The target is a helix-turn-helix transcriptional regulator from Chryseobacterium.

Target sequence: MIIGSRIKEAREAINLSQKDLAEKLGMDPSQFSKIERGKLMPTLLQAIELGKILSKSLDWLVSTVESDQKPEMISGDHYKEQYEWAKQNIELLHTIQELKDKIHLLETENTNLQNKRYSETVSYSMVAEPEPELSKKKK

Starting minibinder: MSMLERAKILFDKLMANPKVTEDNKEQYRRWFEIVKEGDIEEAIIALSNLAFNYYVQSKESQQ

Folding the sequences together gives this model.
């Protein structure tokens, strides 16, 4: 797959190792090696993150010829529209997840601060330790 | 057209492509199951991945 060779080209241009790039993506280096070798296609989110890390647009990464791929030669123009929809939705969902993670961190910090103020105000020994409410949400 | 109907079309087209590797086929099977079973956010991500992979494979299959 040409996308793997374009990823490799861009990675080598900035002297980044496969291991370092895989770490930035949060993926196993052997799986990343499969992507560059064309054995595995990246997910849309991985491709977007690769573009950010490599300073390449997603369109550049997915281009099949350096100059000549004409949009009209792609059969199924409605599938190009689904692809554009997919790009927008994945970026929005990723942003939503980042915001959810930040909200969770801030809520945890706020709870810790409130517990500190409460402890200082009421001056009592712990009768029972509260259980943390930071268990992961189920999927 | 529903998300499941869109995913089925994309999945069938991807699985019929002779250039798709077995690693990719396993990935597409998982994404299709997520669209069938999953909560709405995971289903949207899985459908988006199917659409992305089909688009790229379509561009690369110009022969």
């Amino acid at each position: 797959m040409i996308i793997g060779s374009r990823i490799k080209e861009a990675r080598e241009a900035i002297n980044l190792s496969q291991k370092d790039l895989a770490e930035k993506l949060g993926m196993d280096p052997s799986q990343f090696s499969k992507i560059e070798r064309g054995k595995l296609m990246p997910t849309l989110l991985q491709a977007i993150e690769l573009g950010k890390i490599l300073s390449k647009s997603l369109d550049w990464l997915v281009s099949t010829v350096e100059s000549d791929q004409k949009p009209e030669m792609i059969s199924g123009d409605h599938y190009k529209e689904q692809y554009e929809w997919a790009k927008q939705n994945i970026e929005l969902l990723h942003t939503i997840q980042e915001l959810k993670d930040k909200i969770h961190l801030l809520e945890t910090e706020n709870t810790n601060l409130q517990n500190k103020r409460y402890s200082e105000t009421v001056s009592y020994s712990m009768v029972a330790e509260p259980e943390p409410e930071l268990s992961k949400k189920k999927k | 057209m529903s998300m499941l109907e869109r995913a089925k079309i994309l999945f069938d087209k991807l699985m019929a492509n002779p250039k798709v590797t077995e690693d990719n086929k396993e990935q597409y099977r998982r994404w299709f199951e997520i669209v069938k079973e999953g909560d709405i956010e995971e289903a949207i991500i899985a459908l988006s991945n199917l659409a992305f992979n089909y688009y790229v494979q379509s561009k690369e299959s110009q022969q």

None of these binders has been made or tested, so every structure and binding effect described here is a prediction.

Round 1 swaps Lys59 to Glu in the starting binder, our first reference, and predicted binding is reduced. The lysine, in the binder's third helix, rests against the target's Thr64 and Ile74, whereas glutamate only grazes them and Val62. Its shorter, negatively charged side chain probably fits less well here.

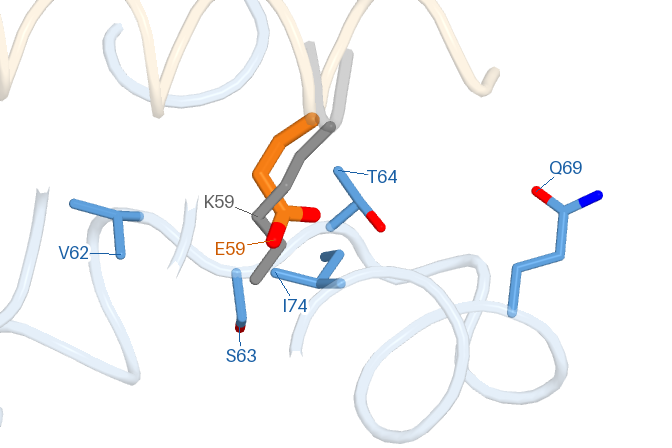
Lys59 to Glu near the target's Val62, Thr64 and Ile74, with the old side chain gray, the new one orange and target residues blue. Here and below, any dashes link polar atoms that lie close in one sampled model; the text counts only contacts that most of the models share.

Round 2 combines Ala51 to Tyr, Phe52 to Met and Lys59 to Val, and the design ranks far lower. Phe52 had nestled among the target's Thr43, Leu44, Ala47, Leu58, Val62 and Tyr83. The binder now docks differently, with Met52 against the target's Tyr83 and Ile90 and Val59 making no lasting contact. Tyr51 gains a hydrogen bond to the target's Gln82. Losing the aromatic ring from a largely nonpolar pocket is a plausible cause, though the swaps cannot be separated.

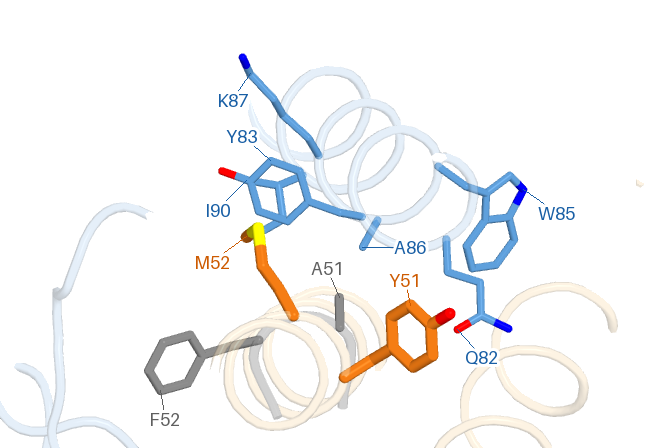
Phe52 to Met and Ala51 to Tyr near the target's Gln82, Tyr83, Ala86 and Ile90, with the old binder laid onto the new pose.

In round 3, Glu41 to Tyr, in the third helix, is expected to reduce affinity. A salt bridge to the target's Lys100 gives way to contact with its Leu93 and Ile96, and the binder's Asn53 loses a hydrogen bond to the backbone of target Pro42. The ring apparently does not repay those losses.

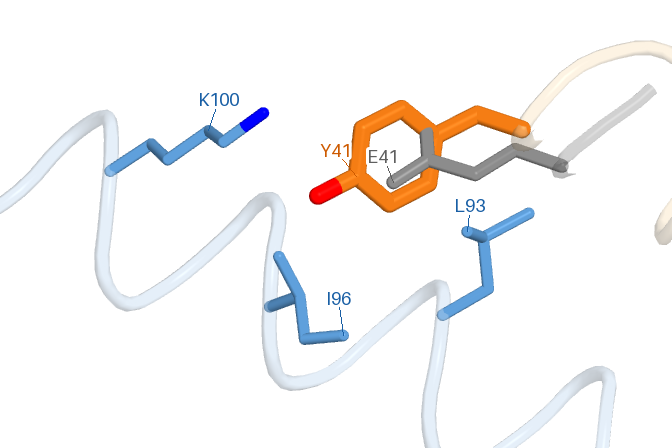
Glu41 to Tyr beside the target's Leu93, Ile96 and Lys100.

Round 4 pairs Asn17 to His with Asn53 to His, and predicted binding is improved. Position 17, in a loop, has no stable target contact either way. His53 does what asparagine did, lying against the target's Met41 and hydrogen bonding to its Pro42 backbone. The binder's Ile44 newly meets target Asn89, but the contacts do not clearly explain the gain. This design becomes the reference.

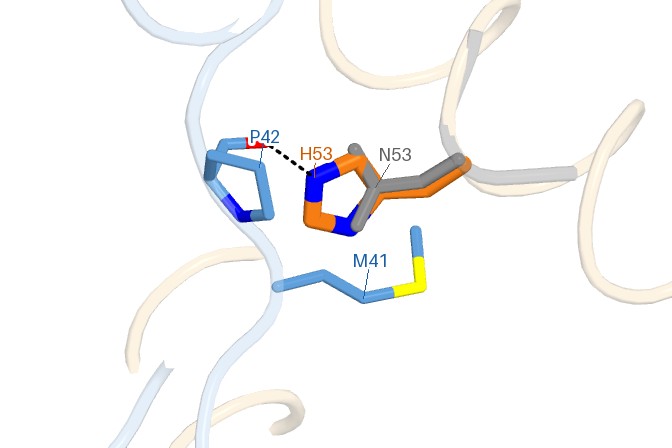
Asn53 to His beside the target's Met41 and Pro42.

With Glu41 to Ile in round 5, the binder is more likely to bind, by the model. Isoleucine sits against the target's Ile96 and Gln97, and the binder's Asp39 takes over the salt bridge to Lys100. Binder Ile9 and Asp23 gain contacts, while Ile44, Leu47 and Ser48 lose some. Tyrosine also gave up the charge, so the difference may be that compact isoleucine fits this helix face while a neighbor preserves the ion pair. Ile41 joins the reference.

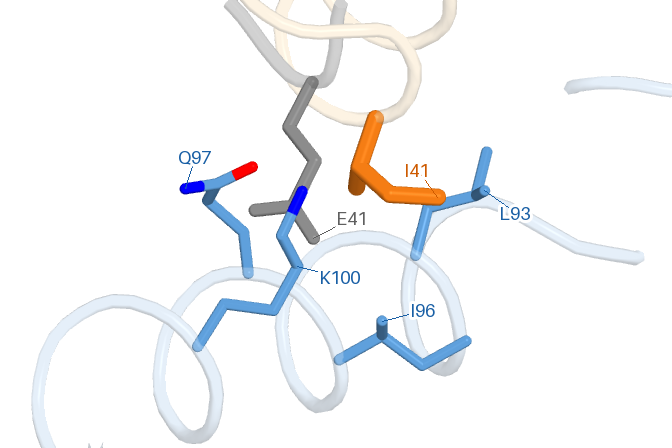
Glu41 to Ile among the target's Leu93, Ile96, Gln97 and Lys100.

Round 6 tries Gln57 to Leu, and predicted binding is essentially unchanged. Glutamine, late in the third helix, only brushes the target's Met1. Leucine makes nonpolar contact with target Met41, but the binder's Asp23 slips off target Leu40. The effects may cancel, and the reference keeps Gln57.

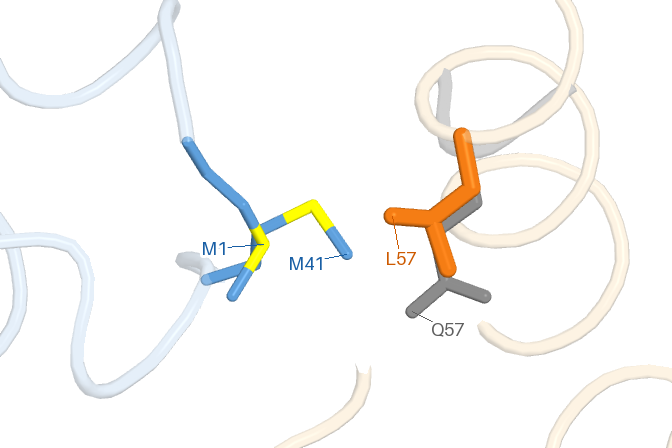
Gln57 to Leu near the target's Met1 and Met41.

Round 7 brings Asp23 to Ala, Gln27 to Thr and Tyr55 to Asp, which together are expected to reduce affinity sharply. The model cannot place this binder reliably. In the reference's second helix, Asp23 forms a salt bridge with the target's Lys34, and Gln27 hydrogen bonds to its Met41 backbone. Tyr55 lies against target Lys80 and Tyr83. Each swap shortens an engaged side chain, so any could be responsible.

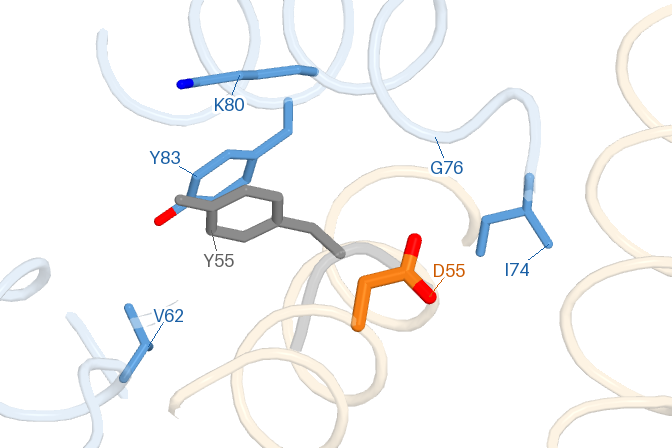
Tyr55 to Asp near the target's Lys80 and Tyr83, with the variant laid onto the earlier design's pose.

Round 8 makes the single swap Asp23 to Gln, and the design ranks much lower. Neutral glutamine cannot form the salt bridge and merely skims the target's Lys34 and Lys39. Nearby, binder Thr21 loses its packing against target Lys39, and binder Asn24 its hydrogen bond to the Met41 backbone. The negative charge seems to hold this whole patch in place.

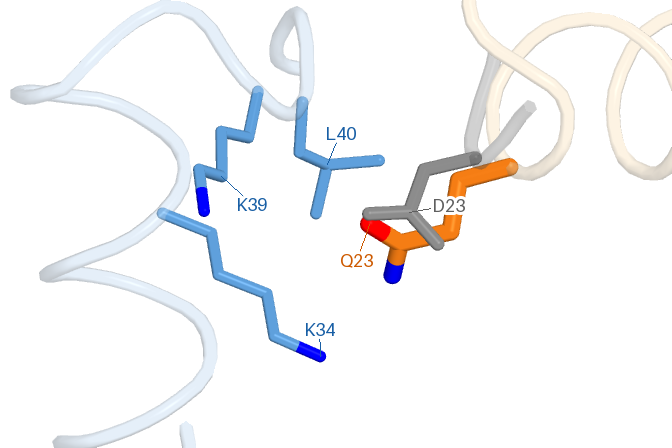
Asp23 to Gln beside the target's Lys34, Lys39 and Leu40.

Gln57 to Gly, in round 9, leaves the binder far less likely to bind, by the model. No dependable binding arrangement emerges, which the loss of a faint contact with target Met1 hardly explains. Since leucine was tolerated, the likelier cause is glycine's flexibility, which can destabilize a helix. A position can matter to the fold while contributing little to the interface.

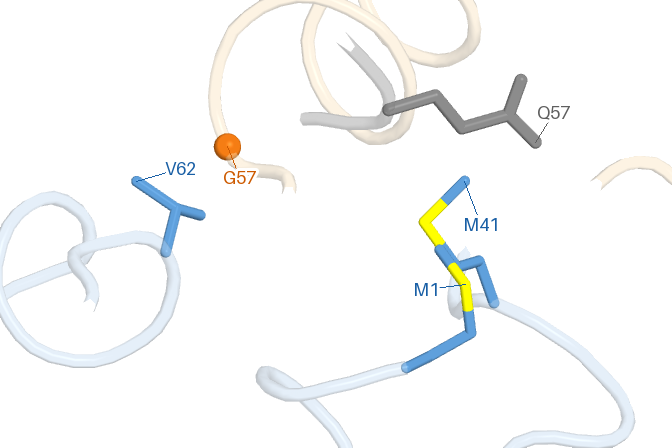
Gln57 to Gly near the target's Met1, Met41 and Val62, with the variant laid onto the earlier design's pose.

In round 10, Glu42 to Gly and Ile44 to Leu greatly reduce predicted binding. Ile44 had leaned on the target's Trp85 and Leu93, while Glu42 just reached its Gln97. The binder shifts, neither new residue holds a contact, and Asp39, Ile41 and Ile45 lose interactions too. Glycine may again be loosening the third helix, though leucine could share the blame.

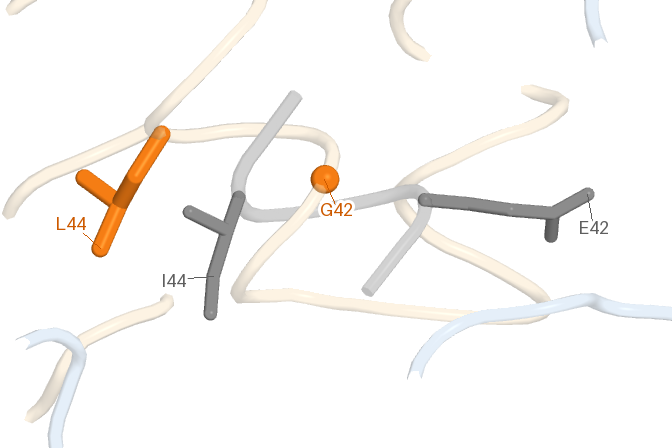
Ile44 to Leu and Glu42 to Gly, with the old binder laid onto the new pose and no target residue close enough to draw.

Round 11 swaps Ala51 to Lys and Tyr55 to Arg, and the result ranks far below the reference. Lys51 keeps only a glancing contact with the target's Gln82, and Arg55 gives up the tyrosine's hold on Lys80 and Tyr83. Binder Ile9 and Tyr54 also leave target Tyr79. Positive charges near target Lys80 may be a poor substitute for aromatic packing.

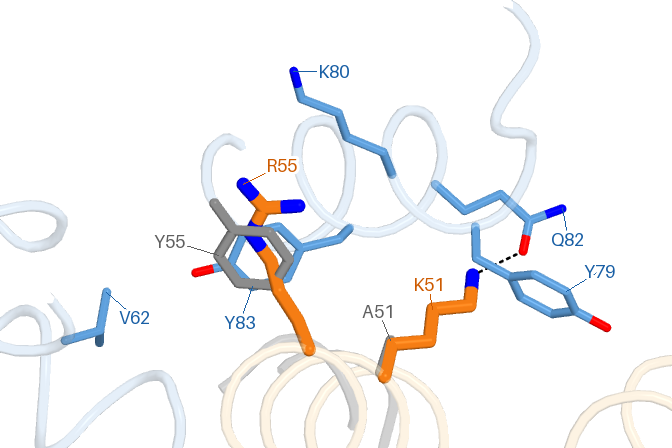
Tyr55 to Arg and Ala51 to Lys near the target's Tyr79, Lys80, Gln82 and Tyr83.

Round 12 introduces Leu10 to Ile and Asn24 to Thr, and affinity is expected to fall. Position 10, in the first helix, still touches the target's Tyr79. Thr24 hydrogen bonds to the backbone of target Lys39 instead of Met41, and binder Asp23 loses its packing against Lys34 and Leu40. Moving that hydrogen bond may misalign the patch, although neither swap is tried alone.

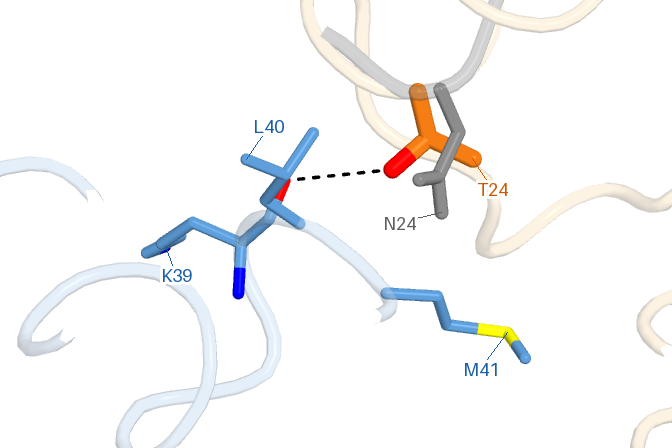
Asn24 to Thr beside the target's Lys39, Leu40 and Met41.

After Arg6 to Leu, Asp39 to Pro and Glu42 to Arg in round 13, predicted binding is severely reduced, and the binder's position becomes uncertain. Arg6 had only light contact with the target's Tyr79 and Gln82, as had Glu42 with Gln97. Proline removes the loop's salt bridge to target Lys100, and Arg42 adds positive charge nearby, so electrostatics may contribute.

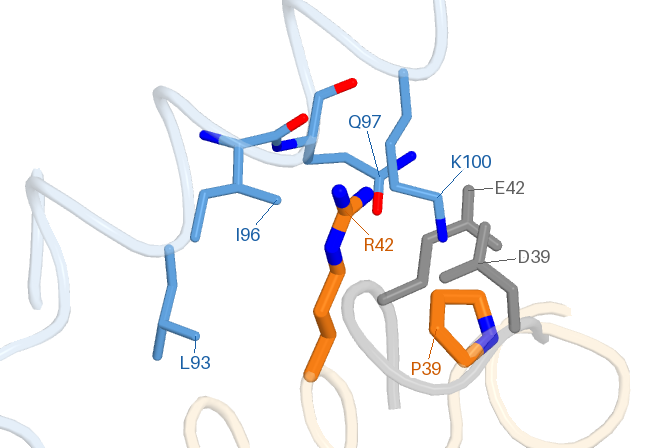
Glu42 to Arg and Asp39 to Pro near the target's Gln97 and Lys100, with the variant laid onto the earlier design's pose.

Round 14 tries Ile45 to Tyr, His53 to Phe and Tyr55 to Lys, making the design much less likely to bind, by the model. It yields no trustworthy complex. Tyrosine may be too bulky where Ile45 fitted against the target's Ile90, Leu93 and His94. Phenylalanine's side chain cannot hydrogen bond to the target's Pro42 backbone, and lysine removes the ring beside its Tyr83. Which matters most is unresolved.

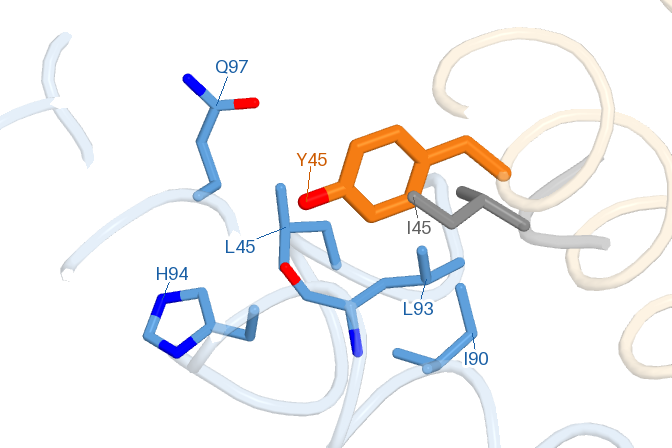
Ile45 to Tyr among the target's Leu45, Ile90, Leu93, His94 and Gln97.

Glu42 to Arg and Phe52 to Arg make up round 15, and the design ranks far lower, again without a credible docking. Arg52 would bring a charge into the pocket lined by the target's Leu44, Ala47, Leu58 and Tyr83. Burying charge is generally costly, making this the stronger suspect, but Arg42 was also present in the setback of round 13.

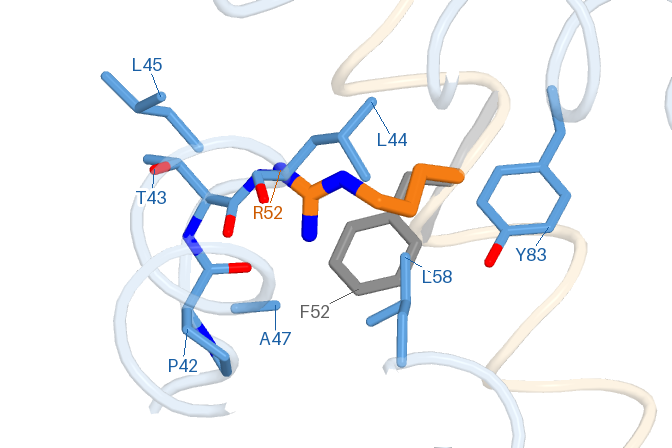
Phe52 to Arg near the target's Leu44, Ala47, Leu58 and Tyr83, with the variant laid onto the earlier design's pose.

Round 16 repeats Lys59 to Glu on the current reference, and predicted binding is strongly reduced. Here lysine only skims the target's Val62 and Ser63, and glutamate holds no contact. More distant interactions vanish too: binder Ile9 and Leu10 with target Tyr79, and binder Asp39 with target Lys100. The local contacts alone do not explain so large a drop, but glutamate is disfavored in both backgrounds.

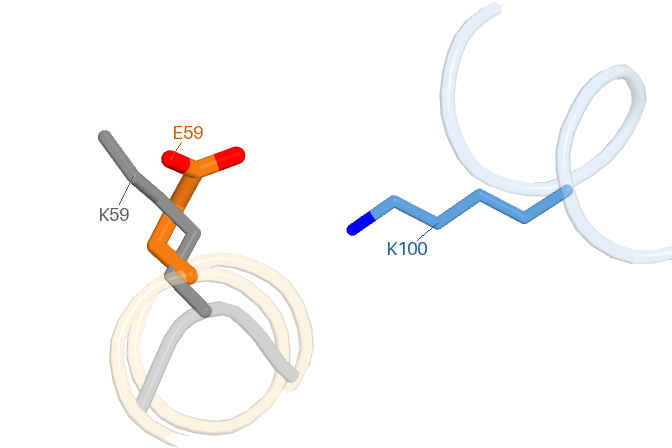
Lys59 to Glu, with the target's Lys100 drawn and the old binder laid onto the new pose.

Round 17 combines Ile44 to Gln, Ala51 to Gln and Ser58 to Val, and is expected to enhance affinity. Gln44 keeps the contacts with the target's Trp85 and Leu93, and Gln51 stays against its Gln82. Ser58 had hardly reached target Ile74, whereas Val58 settles against Tyr79. Binder Ser48, Phe52 and Tyr55 gain contacts with target Ala86, Met41 and Tyr79 respectively, while binder Ile9 and Leu10 leave Tyr79. The third helix may be better seated, though no single swap can take the credit. This becomes the reference.

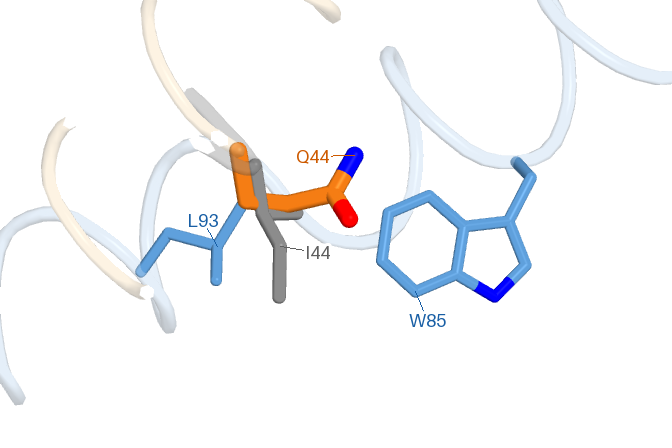
Ile44 to Gln beside the target's Trp85 and Leu93.

The round 17 design is the best overall, ranking far above the start with a confidently predicted interface. It carries His17, Ile41, Gln44, Gln51, His53 and Val58.

Final sequence: MSMLERAKILFDKLMAHPKVTEDNKEQYRRWFEIVKEGDIIEAQIALSNLQFHYYVQVKESQQ

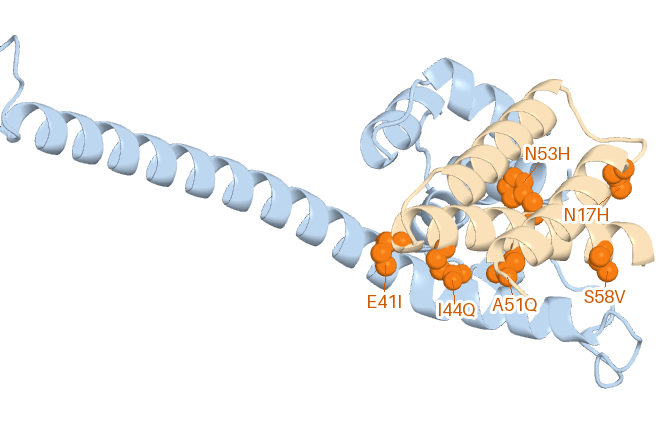
The final complex, with the target pale blue, the binder pale orange and side chains that differ from the start shown as orange spheres.

The predictions favor a binder whose third helix carries most of the interface. Phe52 fills the target's nonpolar pocket, while Tyr54, Tyr55 and Val58 cover target Tyr79, with Tyr55 also reaching Tyr83. Compact hydrophobic residues at binder positions 41 and 45 suit the target helix around Leu93, and neutral glutamine is accommodated at 44 and 51.

Around that core, the model favors acidic residues at binder positions 23 and 39, facing target Lys34 and Lys100. Polar side chains at 24, 27, 49 and 53 hydrogen bond to the target backbone from Met41 to Leu44.

Single swaps argue against removing the charge at 23, tyrosine at 41, glutamate at 59 and glycine at 57 within the helix. Combined swaps suggest, less certainly, that the aromatic rings at 52 and 55 should not be traded away, especially for charged side chains.